# Designing a minibinder for a molybdopterin synthase sulfur carrier subunit

The target is the molybdopterin synthase sulfur carrier subunit from Chloroflexota.

Target sequence: MLVKVKLFATLRKYLPGATLGTAVDFEVQEGSSLLDLFALLNIPAEEVKLTYVNGIYCDPETILNNADEVGIFPPVGGG

Starting binder: QNFSFKSLSRREFREFQMRQFAEGMGIMIQESINRLRRIRDLLEPGPEPDPEPLIEILRIIEEMEETFVDMVNFFKEIMNR

This is the structural model for those sequences.
Amino acid sequence: MLVKVKLFATLRKYLPGATLGTAVDFEVQEGSSLLDLFALLNIPAEEVKLTYVNGIYCDPETILNNADEVGIFPPVGGG
Amino acid sequence: QNFSFKSLSRREFREFQMRQFAEGMGIMIQESINRLRRIRDLLEPGPEPDPEPLIEILRIIEEMEETFVDMVNFFKEIMNR
């Protein structure tokens, strides 16, 4: 299934081809969580402070669905 | 919808979204308070002049600015849907 991923602030380094403010489509297995997505993106979980799915603040155990829009933020002021 | 409660009205869902965004903003504001305290601690005089605290302070300020600008733009995008 495909999810749309936006990385913000210092997390943009984990998706170097991404244009600022644009989402990148990323293929994941059905039943994947946000934690699974972080691992696939090579993002250490401790570098993630907030995740939004379809505009809703979600915890890392949240299960993703096809075409979900995921925004990922680091801690403010660096991690 | 991929992440919604089955029985919520359209108005109730939008209110839920706004509450979820406000919760995230509250967390980020608290993080900013913590980073400002860190900056204050880094400005305390040490036994010798040291440029490393200044370098860290500049990094913290830049990252805070970038993160808040991104959050503002993200919120504007959501509200325009």
């Amino acid at each position: 299934m495909l999810v749309k991923v936006k990385l913000f602030a210092t997390l943009r380094k984990y998706l170097p081809g991404a244009t600022l403010g644009t989402a990148v489509d990323f293929e994941v297995q059905e039943g994947s969580s946000l934690l699974d997505l972080f691992a696939l993106l090579n993002i250490p979980a401790e570098e993630v402070k907030l995740t939004y799915v379809n505009g809703i603040y979600c915890d890392p155990e949240t299960i993703l669905n096809n075409a979900d829009e995921v925004g990922i933020f680091p801690p403010v002021g660096g991690g | 919808q991929n992440f919604s409660f089955k029985s919520l009205s359209r108005r109730e869902f939008r209110e839920f979204q706004m509450r979820q965004f406000a919760e995230g903003m509250g967390i980020m504001i608290q993080e900013s308070i913590n980073r400002l305290r860190r900056i204050r601690d880094l400005l305390e005089p040490g036994p010798e002049p040291d440029p490393e605290p200044l370098i860290e302070i500049l990094r913290i300020i830049e990252e805070m600015e970038e993160t808040f600008v991104d959050m503002v733009n993200f919120f504007k995008e959501i509200m325009n849907r």

Every structure and outcome here is a computed prediction, and none rests on a binding measurement.

## Round 1: F74Y

F74Y was predicted to strengthen binding. F74, in the binder's second helix, had packed against target F8, Y52 and F73. Tyrosine kept those contacts and also reached target K6. An aromatic ring with a polar tip probably suited this hydrophobic patch bordered by charge. Although binder E77 now lay near the like-charged target E69, the variant became the parent, the design on which further edits were made.

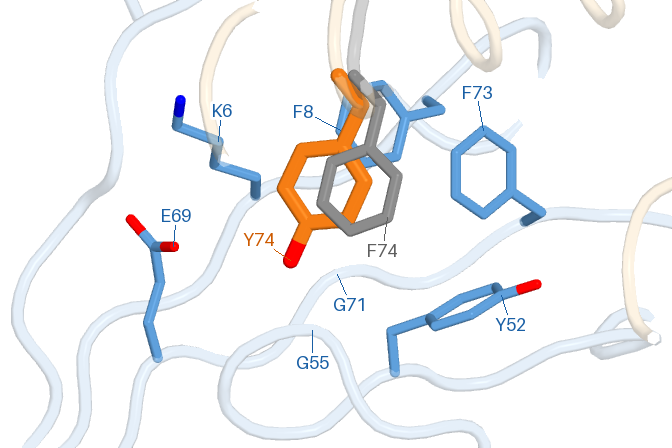
F74Y among target K6, F8, Y52 and F73, with the old side chain gray, the new one orange and target residues blue. Each close-up shows one of several predicted models, with close polar atoms joined by dashes; only those that persist from model to model count as bonds in the text.

## Round 2: F16Y

F16Y left predicted affinity about the same. Either ring at this first-helix position rested on target I56, and the added hydroxyl found no steady partner. The parent kept F16.

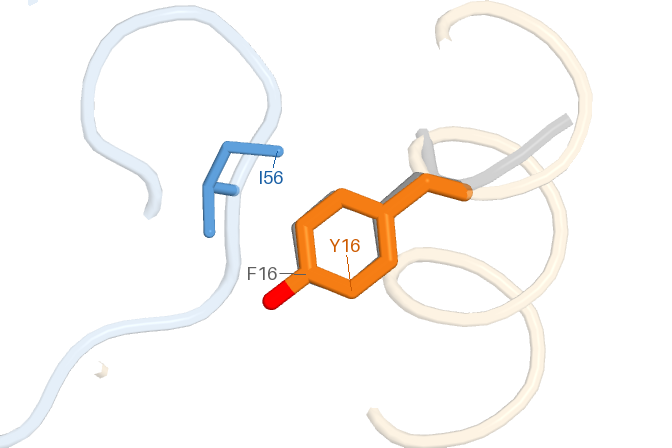
F16Y beside target I56.

## Round 3: F13Y/E31K/R59Y

With F13Y/E31K/R59Y, the modelled interface deteriorated sharply. Y13 still lay against target I56, but reversing the charge at binder position 31 turned a salt bridge with target K49 into a meeting of like charges. Y59 also gave up the arginine's hydrogen bond to the backbone of target G77. Either change could have contributed, and the variant was dropped.

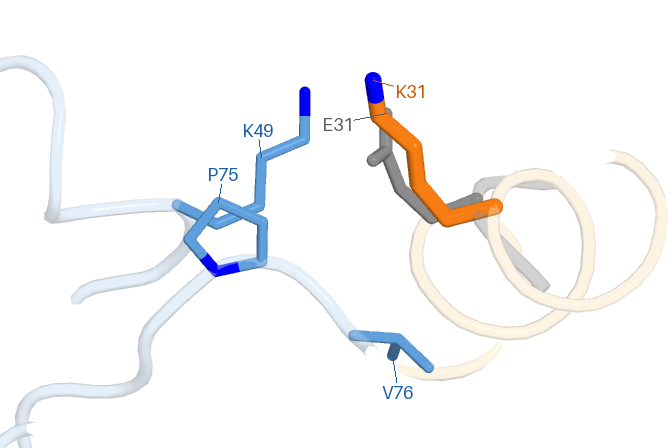
E31K with target K49, P75 and V76.

## Round 4: G24I/F68E/Y74I

Predicted affinity was far lower for G24I/F68E/Y74I, which could not be placed reliably on the target. In the parent, the backbone of G24 hydrogen-bonded to target Y52, F68 covered target V76, and Y74 lay on the aromatic patch. Crowding at the glycine, a charge at a hydrophobic contact and the missing ring were all plausible causes. None of the edits was kept.

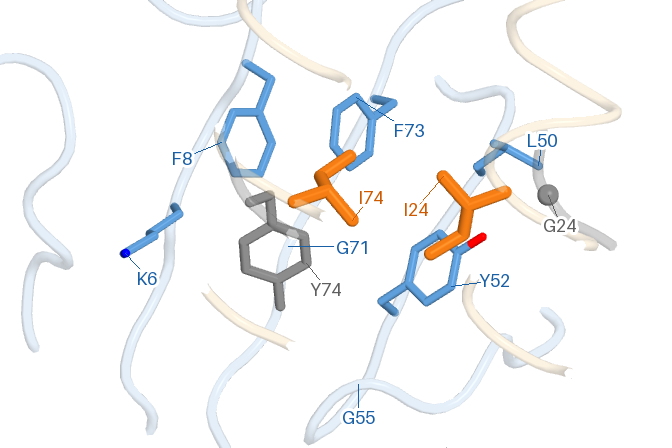
Y74I and G24I, overlaid on the parent's pose, near target F8, L50, Y52 and F73.

## Round 5: Q20L/E31I/D70Q

Q20L/E31I/D70Q was predicted to weaken binding greatly, and its binding mode was uncertain. The parent's Q20 had hydrogen-bonded to the backbone of target Y57, while its E31 and D70 formed salt bridges with target K49 and R12, respectively. The replacement side chains could reproduce none of these, which may explain the result. The parent stood.

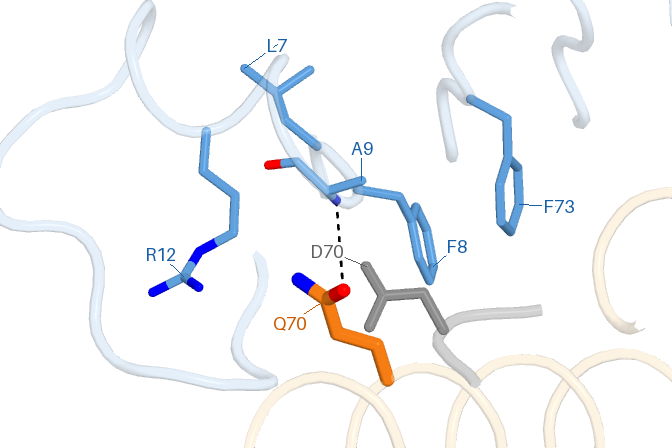
D70Q near target F8, A9 and R12.

## Round 6: F13Q/E63M/D70P

The modelled interface deteriorated severely under F13Q/E63M/D70P, leaving no dependable pose. F13 had packed on target I56, E63 had hydrogen-bonded to the backbone of target G78, and D70 had engaged target A9 and R12. Besides removing a charge, proline probably disturbed the second helix, though its effect was not isolated. The edits were discarded.

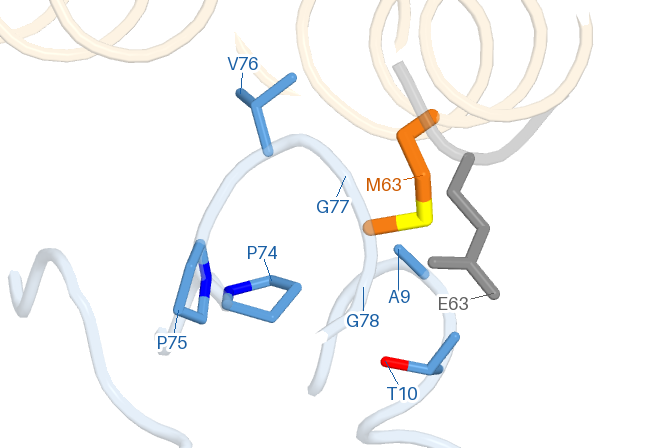
E63M near target T10, G77 and G78.

## Round 7: E31P

E31P lowered predicted affinity and was not retained. Glutamate had packed against target K49 and V76 and paired with the lysine's charge, whereas proline only grazed K49. Binder Q20 and E23 also lost their packing on target Y57. Proline lacks the amide hydrogen that a helix needs, so distortion of the first helix may have mattered as well as the lost contacts.

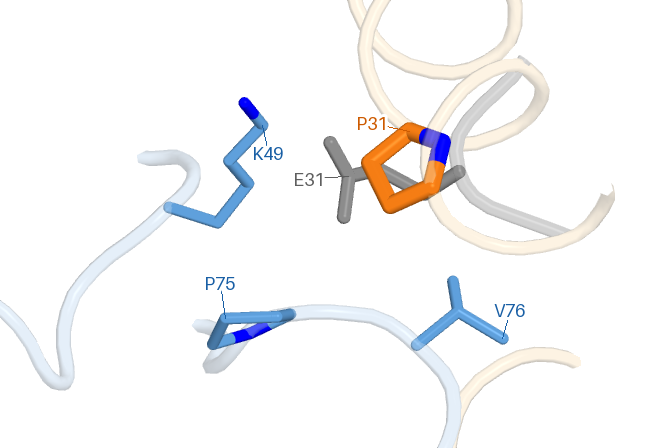
E31P with target K49, P75 and V76.

## Round 8: E63Y/T67S/D70N/M71S

For E63Y/T67S/D70N/M71S, predicted affinity fell steeply, and no trustworthy pose emerged. The edits ran along the contact face of the second helix. They put a bulky ring where E63 had met the target's glycine-rich tail, trimmed the lightly engaged T67, neutralized D70 and removed the methionine that lay on target L50 and F73. With no way to apportion the loss, the whole set was left behind.

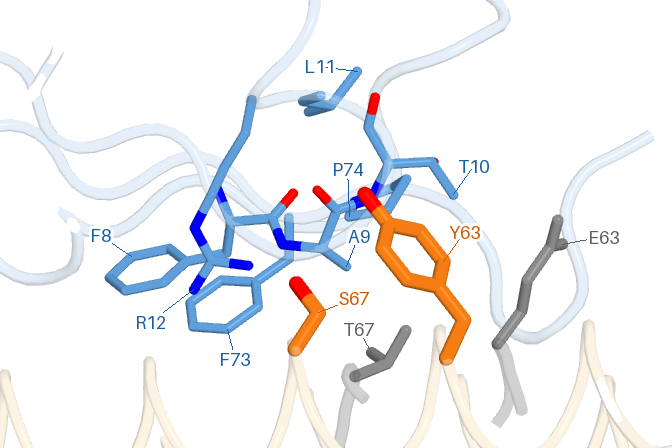
E63Y and T67S, superimposed on the parent's pose, near target A9, T10, F73 and P74.

## Round 9: Q17N/R35N/E63I

Q17N/R35N/E63I was predicted to weaken binding. Binder Q17, R35 and E63 had hydrogen-bonded to the target backbone at N54, G77 and G78, respectively, and each bond disappeared. The asparagines were probably too short, and isoleucine, though still packed against target T10 and G77, had no polar group to offer. The parent was unchanged.

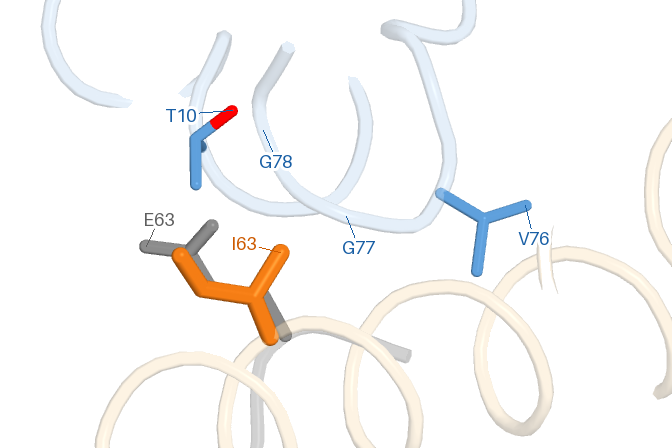
E63I with target T10, G77 and G78.

## Round 10: E31S/R35K/M64I/D70E

Predicted affinity was much lower with E31S/R35K/M64I/D70E, and the variant was set aside. In the parent, E31 paired with target K49, R35 bonded to target G77, M64 packed on target V76 and D70 paired with target R12. Several of the edits were chemically conservative, but without a reliable pose there were no new contacts to explain the decline.

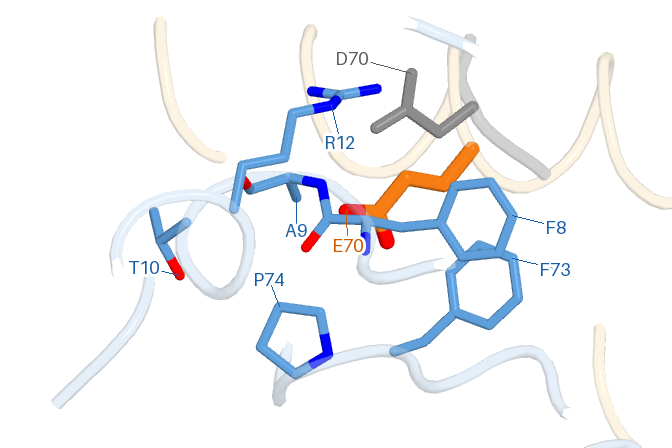
D70E, laid over the parent's pose, near target F8, A9 and R12.

## Round 11: D70N

D70N was predicted to weaken binding. Asparagine preserved the packing on target F8 and the hydrogen bond to the backbone of target A9, but the salt bridge with target R12 became an ordinary hydrogen bond. Binder E31 also lost its bridge to target K49. Since the two side chains have nearly the same shape, the negative charge appeared to matter, and D70 stayed.

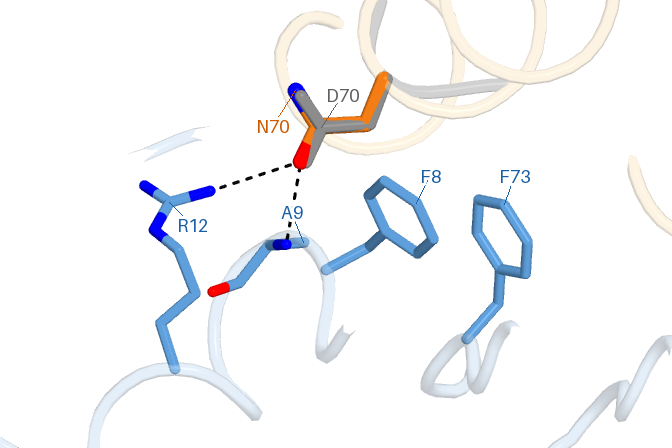
D70N with target F8, A9 and R12.

## Round 12: Q17Y/M64H/E66Y/T67M

Q17Y/M64H/E66Y/T67M made the modelled interface deteriorate markedly. H64 still touched target V76, and M67 packed more fully than threonine against target F73 and P74. However, Y17 lost the hydrogen bond to target N54, and Y66 abandoned both target A9 and the salt bridge with R12. The added packing apparently could not repay these losses, and the parent remained.

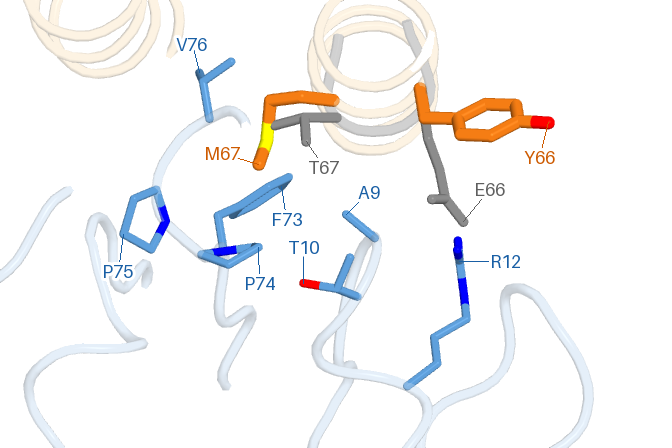
T67M and E66Y near target A9, R12, F73 and P74.

## Round 13: L42I/E63S/E65I/T67V

The modelled interface improved with L42I/E63S/E65I/T67V. Where E63 had touched target T10 and G77 and bonded to G78, the smaller serine packed on target V76 and hydrogen-bonded to the backbone of G77. V67, like threonine, made only glancing contact, and binder positions 42 and 65 had no steady target partner before or after.

Elsewhere, binder Y74 gained a hydrogen bond to the backbone of target G71, and binder E77 no longer sat close to target E69. A subtle reseating of the helix may have helped, but no single edit could be credited. All were carried into the new parent.

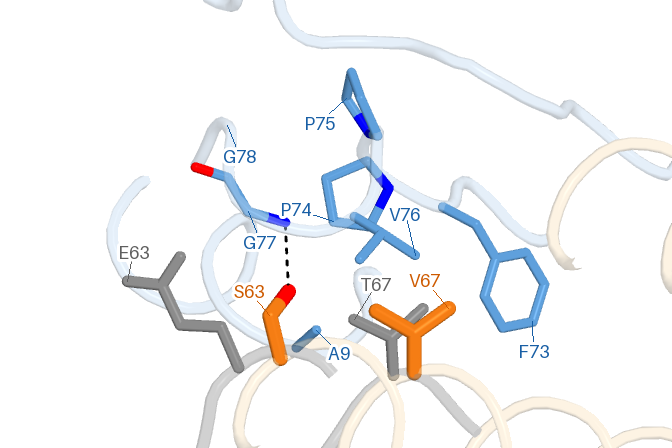
E63S and T67V with target F73, P74, V76 and G77.

## Round 14: R35D/D70Y/Y74M/I78L

R35D/D70Y/Y74M/I78L was predicted to weaken binding drastically, and its placement was unresolved. The edits removed the arginine that bonded to the backbone of target V76, the aspartate paired with target R12 and the tyrosine that covered target F8 and F73. They also reshaped the side chain next to target G55. Losing several anchors together was the likely cause, and the variant went no further.

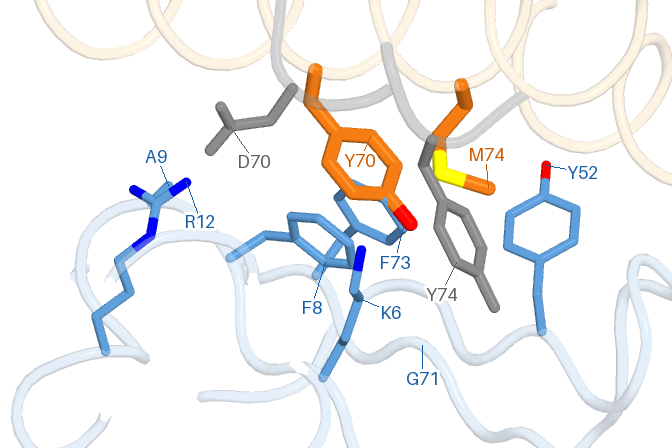
D70Y and Y74M, overlaid on the parent's pose, near target F8, R12, G71 and F73.

## Round 15: Q17S/E31W/D70L/I78Q

With Q17S/E31W/D70L/I78Q, predicted affinity was far lower and the pose was in doubt. The parent's Q17 had bonded to target N54, E31 and D70 had paired with target K49 and R12, and I78 had packed on target G55. Shortening the glutamine and replacing both acids with hydrophobic residues plausibly spoiled the polar match. None was adopted.

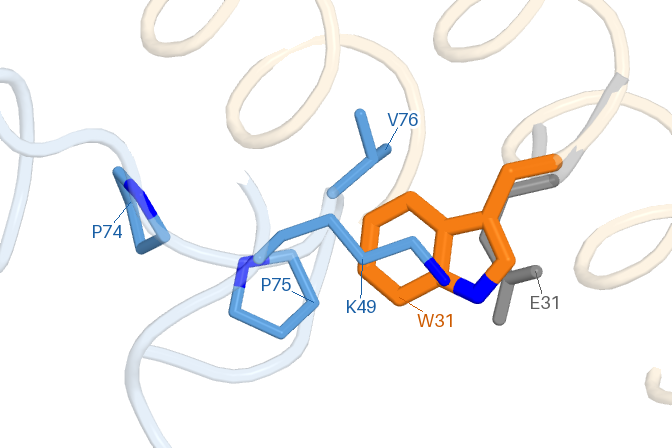
E31W, superimposed on the parent's pose, near target K49, P75 and V76.

## Round 16: Q1N

Q1N made no appreciable difference to predicted affinity. Neither amide at the binder's N-terminus had a lasting contact with the target, so the parent kept Q1.

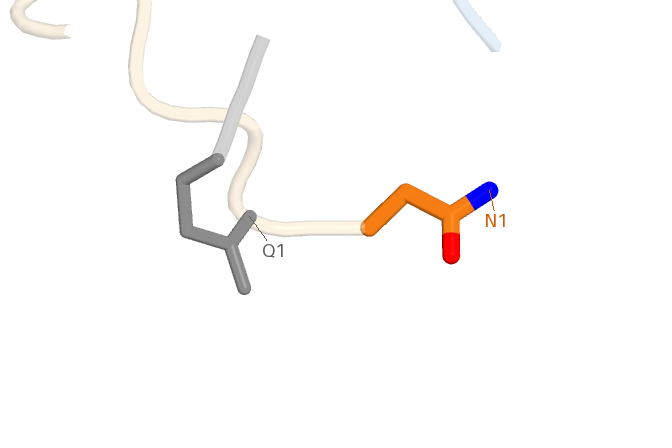
Q1N, with the parent laid onto the new pose and no target residue near enough to draw.

## Round 17: E31S/R35K/R81Q

Predicted affinity was higher for E31S/R35K/R81Q, which became the parent. S31 and Q81 only brushed target K49 and E69, giving up the salt bridges of their predecessors. K35 kept the arginine's hydrogen bond to the backbone of target V76, while binder M28, S32 and V67 gained packing on that valine. A closer fit around target V76 may have outweighed the lost bridges, though the edits were not tested singly.

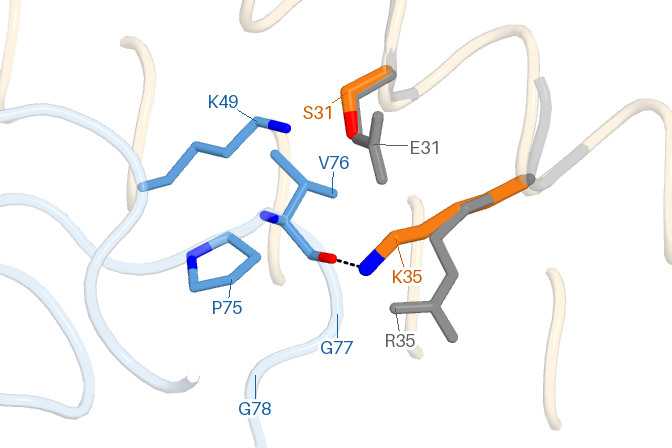
R35K and E31S with target K49, V76 and G77.

## Round 18: D70E

D70E left the modelled interface about as favorable as before. Glutamate retained the contact with target F8, the hydrogen bond to A9 and the salt bridge with R12, and added packing on target A9 and L20. Charge thus seemed more important here than length, and the parent kept D70.

Because E31S, R35K and D70E had now all been tolerated, M64I became the main suspect for round 10, although the parent had changed in between.

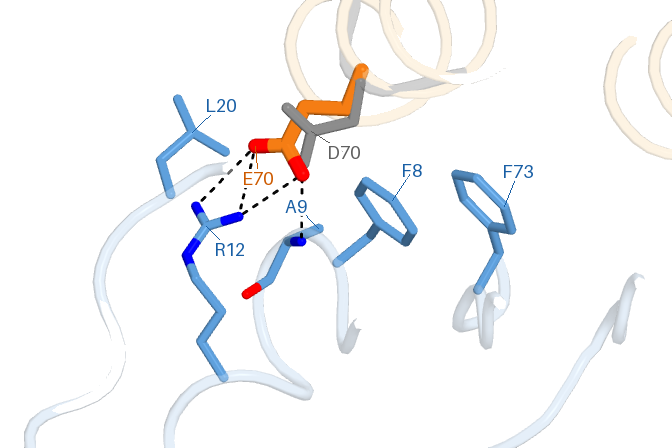
D70E with target F8, A9, R12 and L20.

## Round 19: Q17M

Q17M was predicted to weaken binding substantially and was not kept. Methionine packed on target G55 but could not replace glutamine's hydrogen bond to the backbone of target N54. Binder F13 also lost target I56, and binder S32 and K35 lost their contacts with target V76. Q17 therefore seemed to help register the whole first helix, consistent with the loss of the same bond in the N17 and Y17 variants.

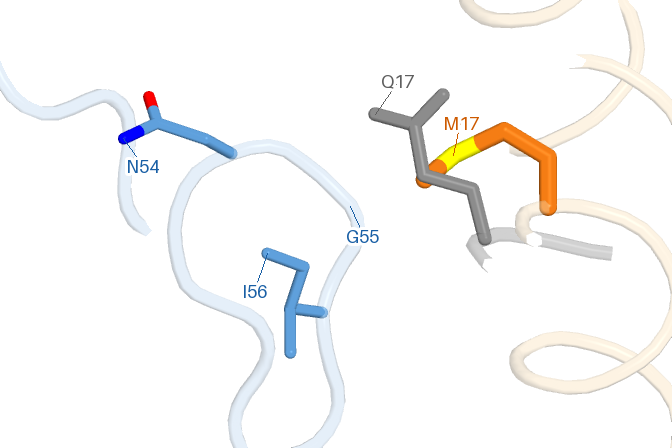
Q17M with target N54, G55 and I56.

## What the target wants from a binder

The best design came from round 17 and carried E31S/R35K/L42I/E63S/E65I/T67V/F74Y/R81Q. Its predicted affinity was far higher than that of the starting binder, and its interface was modelled with confidence.

Final binder: QNFSFKSLSRREFREFQMRQFAEGMGIMIQSSINKLRRIRDILEPGPEPDPEPLIEILRIIESMIEVFVDMVNYFKEIMNQ

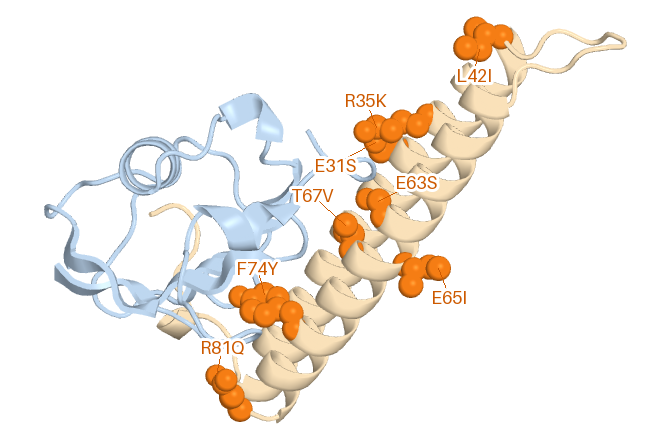
The final complex, with the target pale blue, the binder pale orange and side chains that differ from the start as orange spheres.

The predictions favor a hydrophobic center held in register by polar contacts. Single edits give the clearest support to tyrosine at binder position 74, against target K6, F8 and F73; an acid at 70, facing target R12; and glutamine at 17, reaching the backbone of target N54. Either phenylalanine or tyrosine serves at binder position 16, over target I56.

The remaining preferences rest on modelled contacts and combined edits. Nonpolar binder residues cover target I56 (F13), L50 (I27, M28 and M71) and V76 (M28, M64 and V67). Hydrogen-bond donors meet the target backbone at Y57 (Q20), V76 (K35) and G77 (R59 and S63), while binder E66 and E77 pair with target R12 and K6. The salt bridges from binder positions 31 and 81 appear dispensable.

The predictions argue against proline within the contact helices, neutralizing position 70 and trading the amide at 17 for hydrophobic packing. Less certainly, they disfavor a positive charge opposite target K49, a bulky residue at binder position 24 and replacement of binder M64.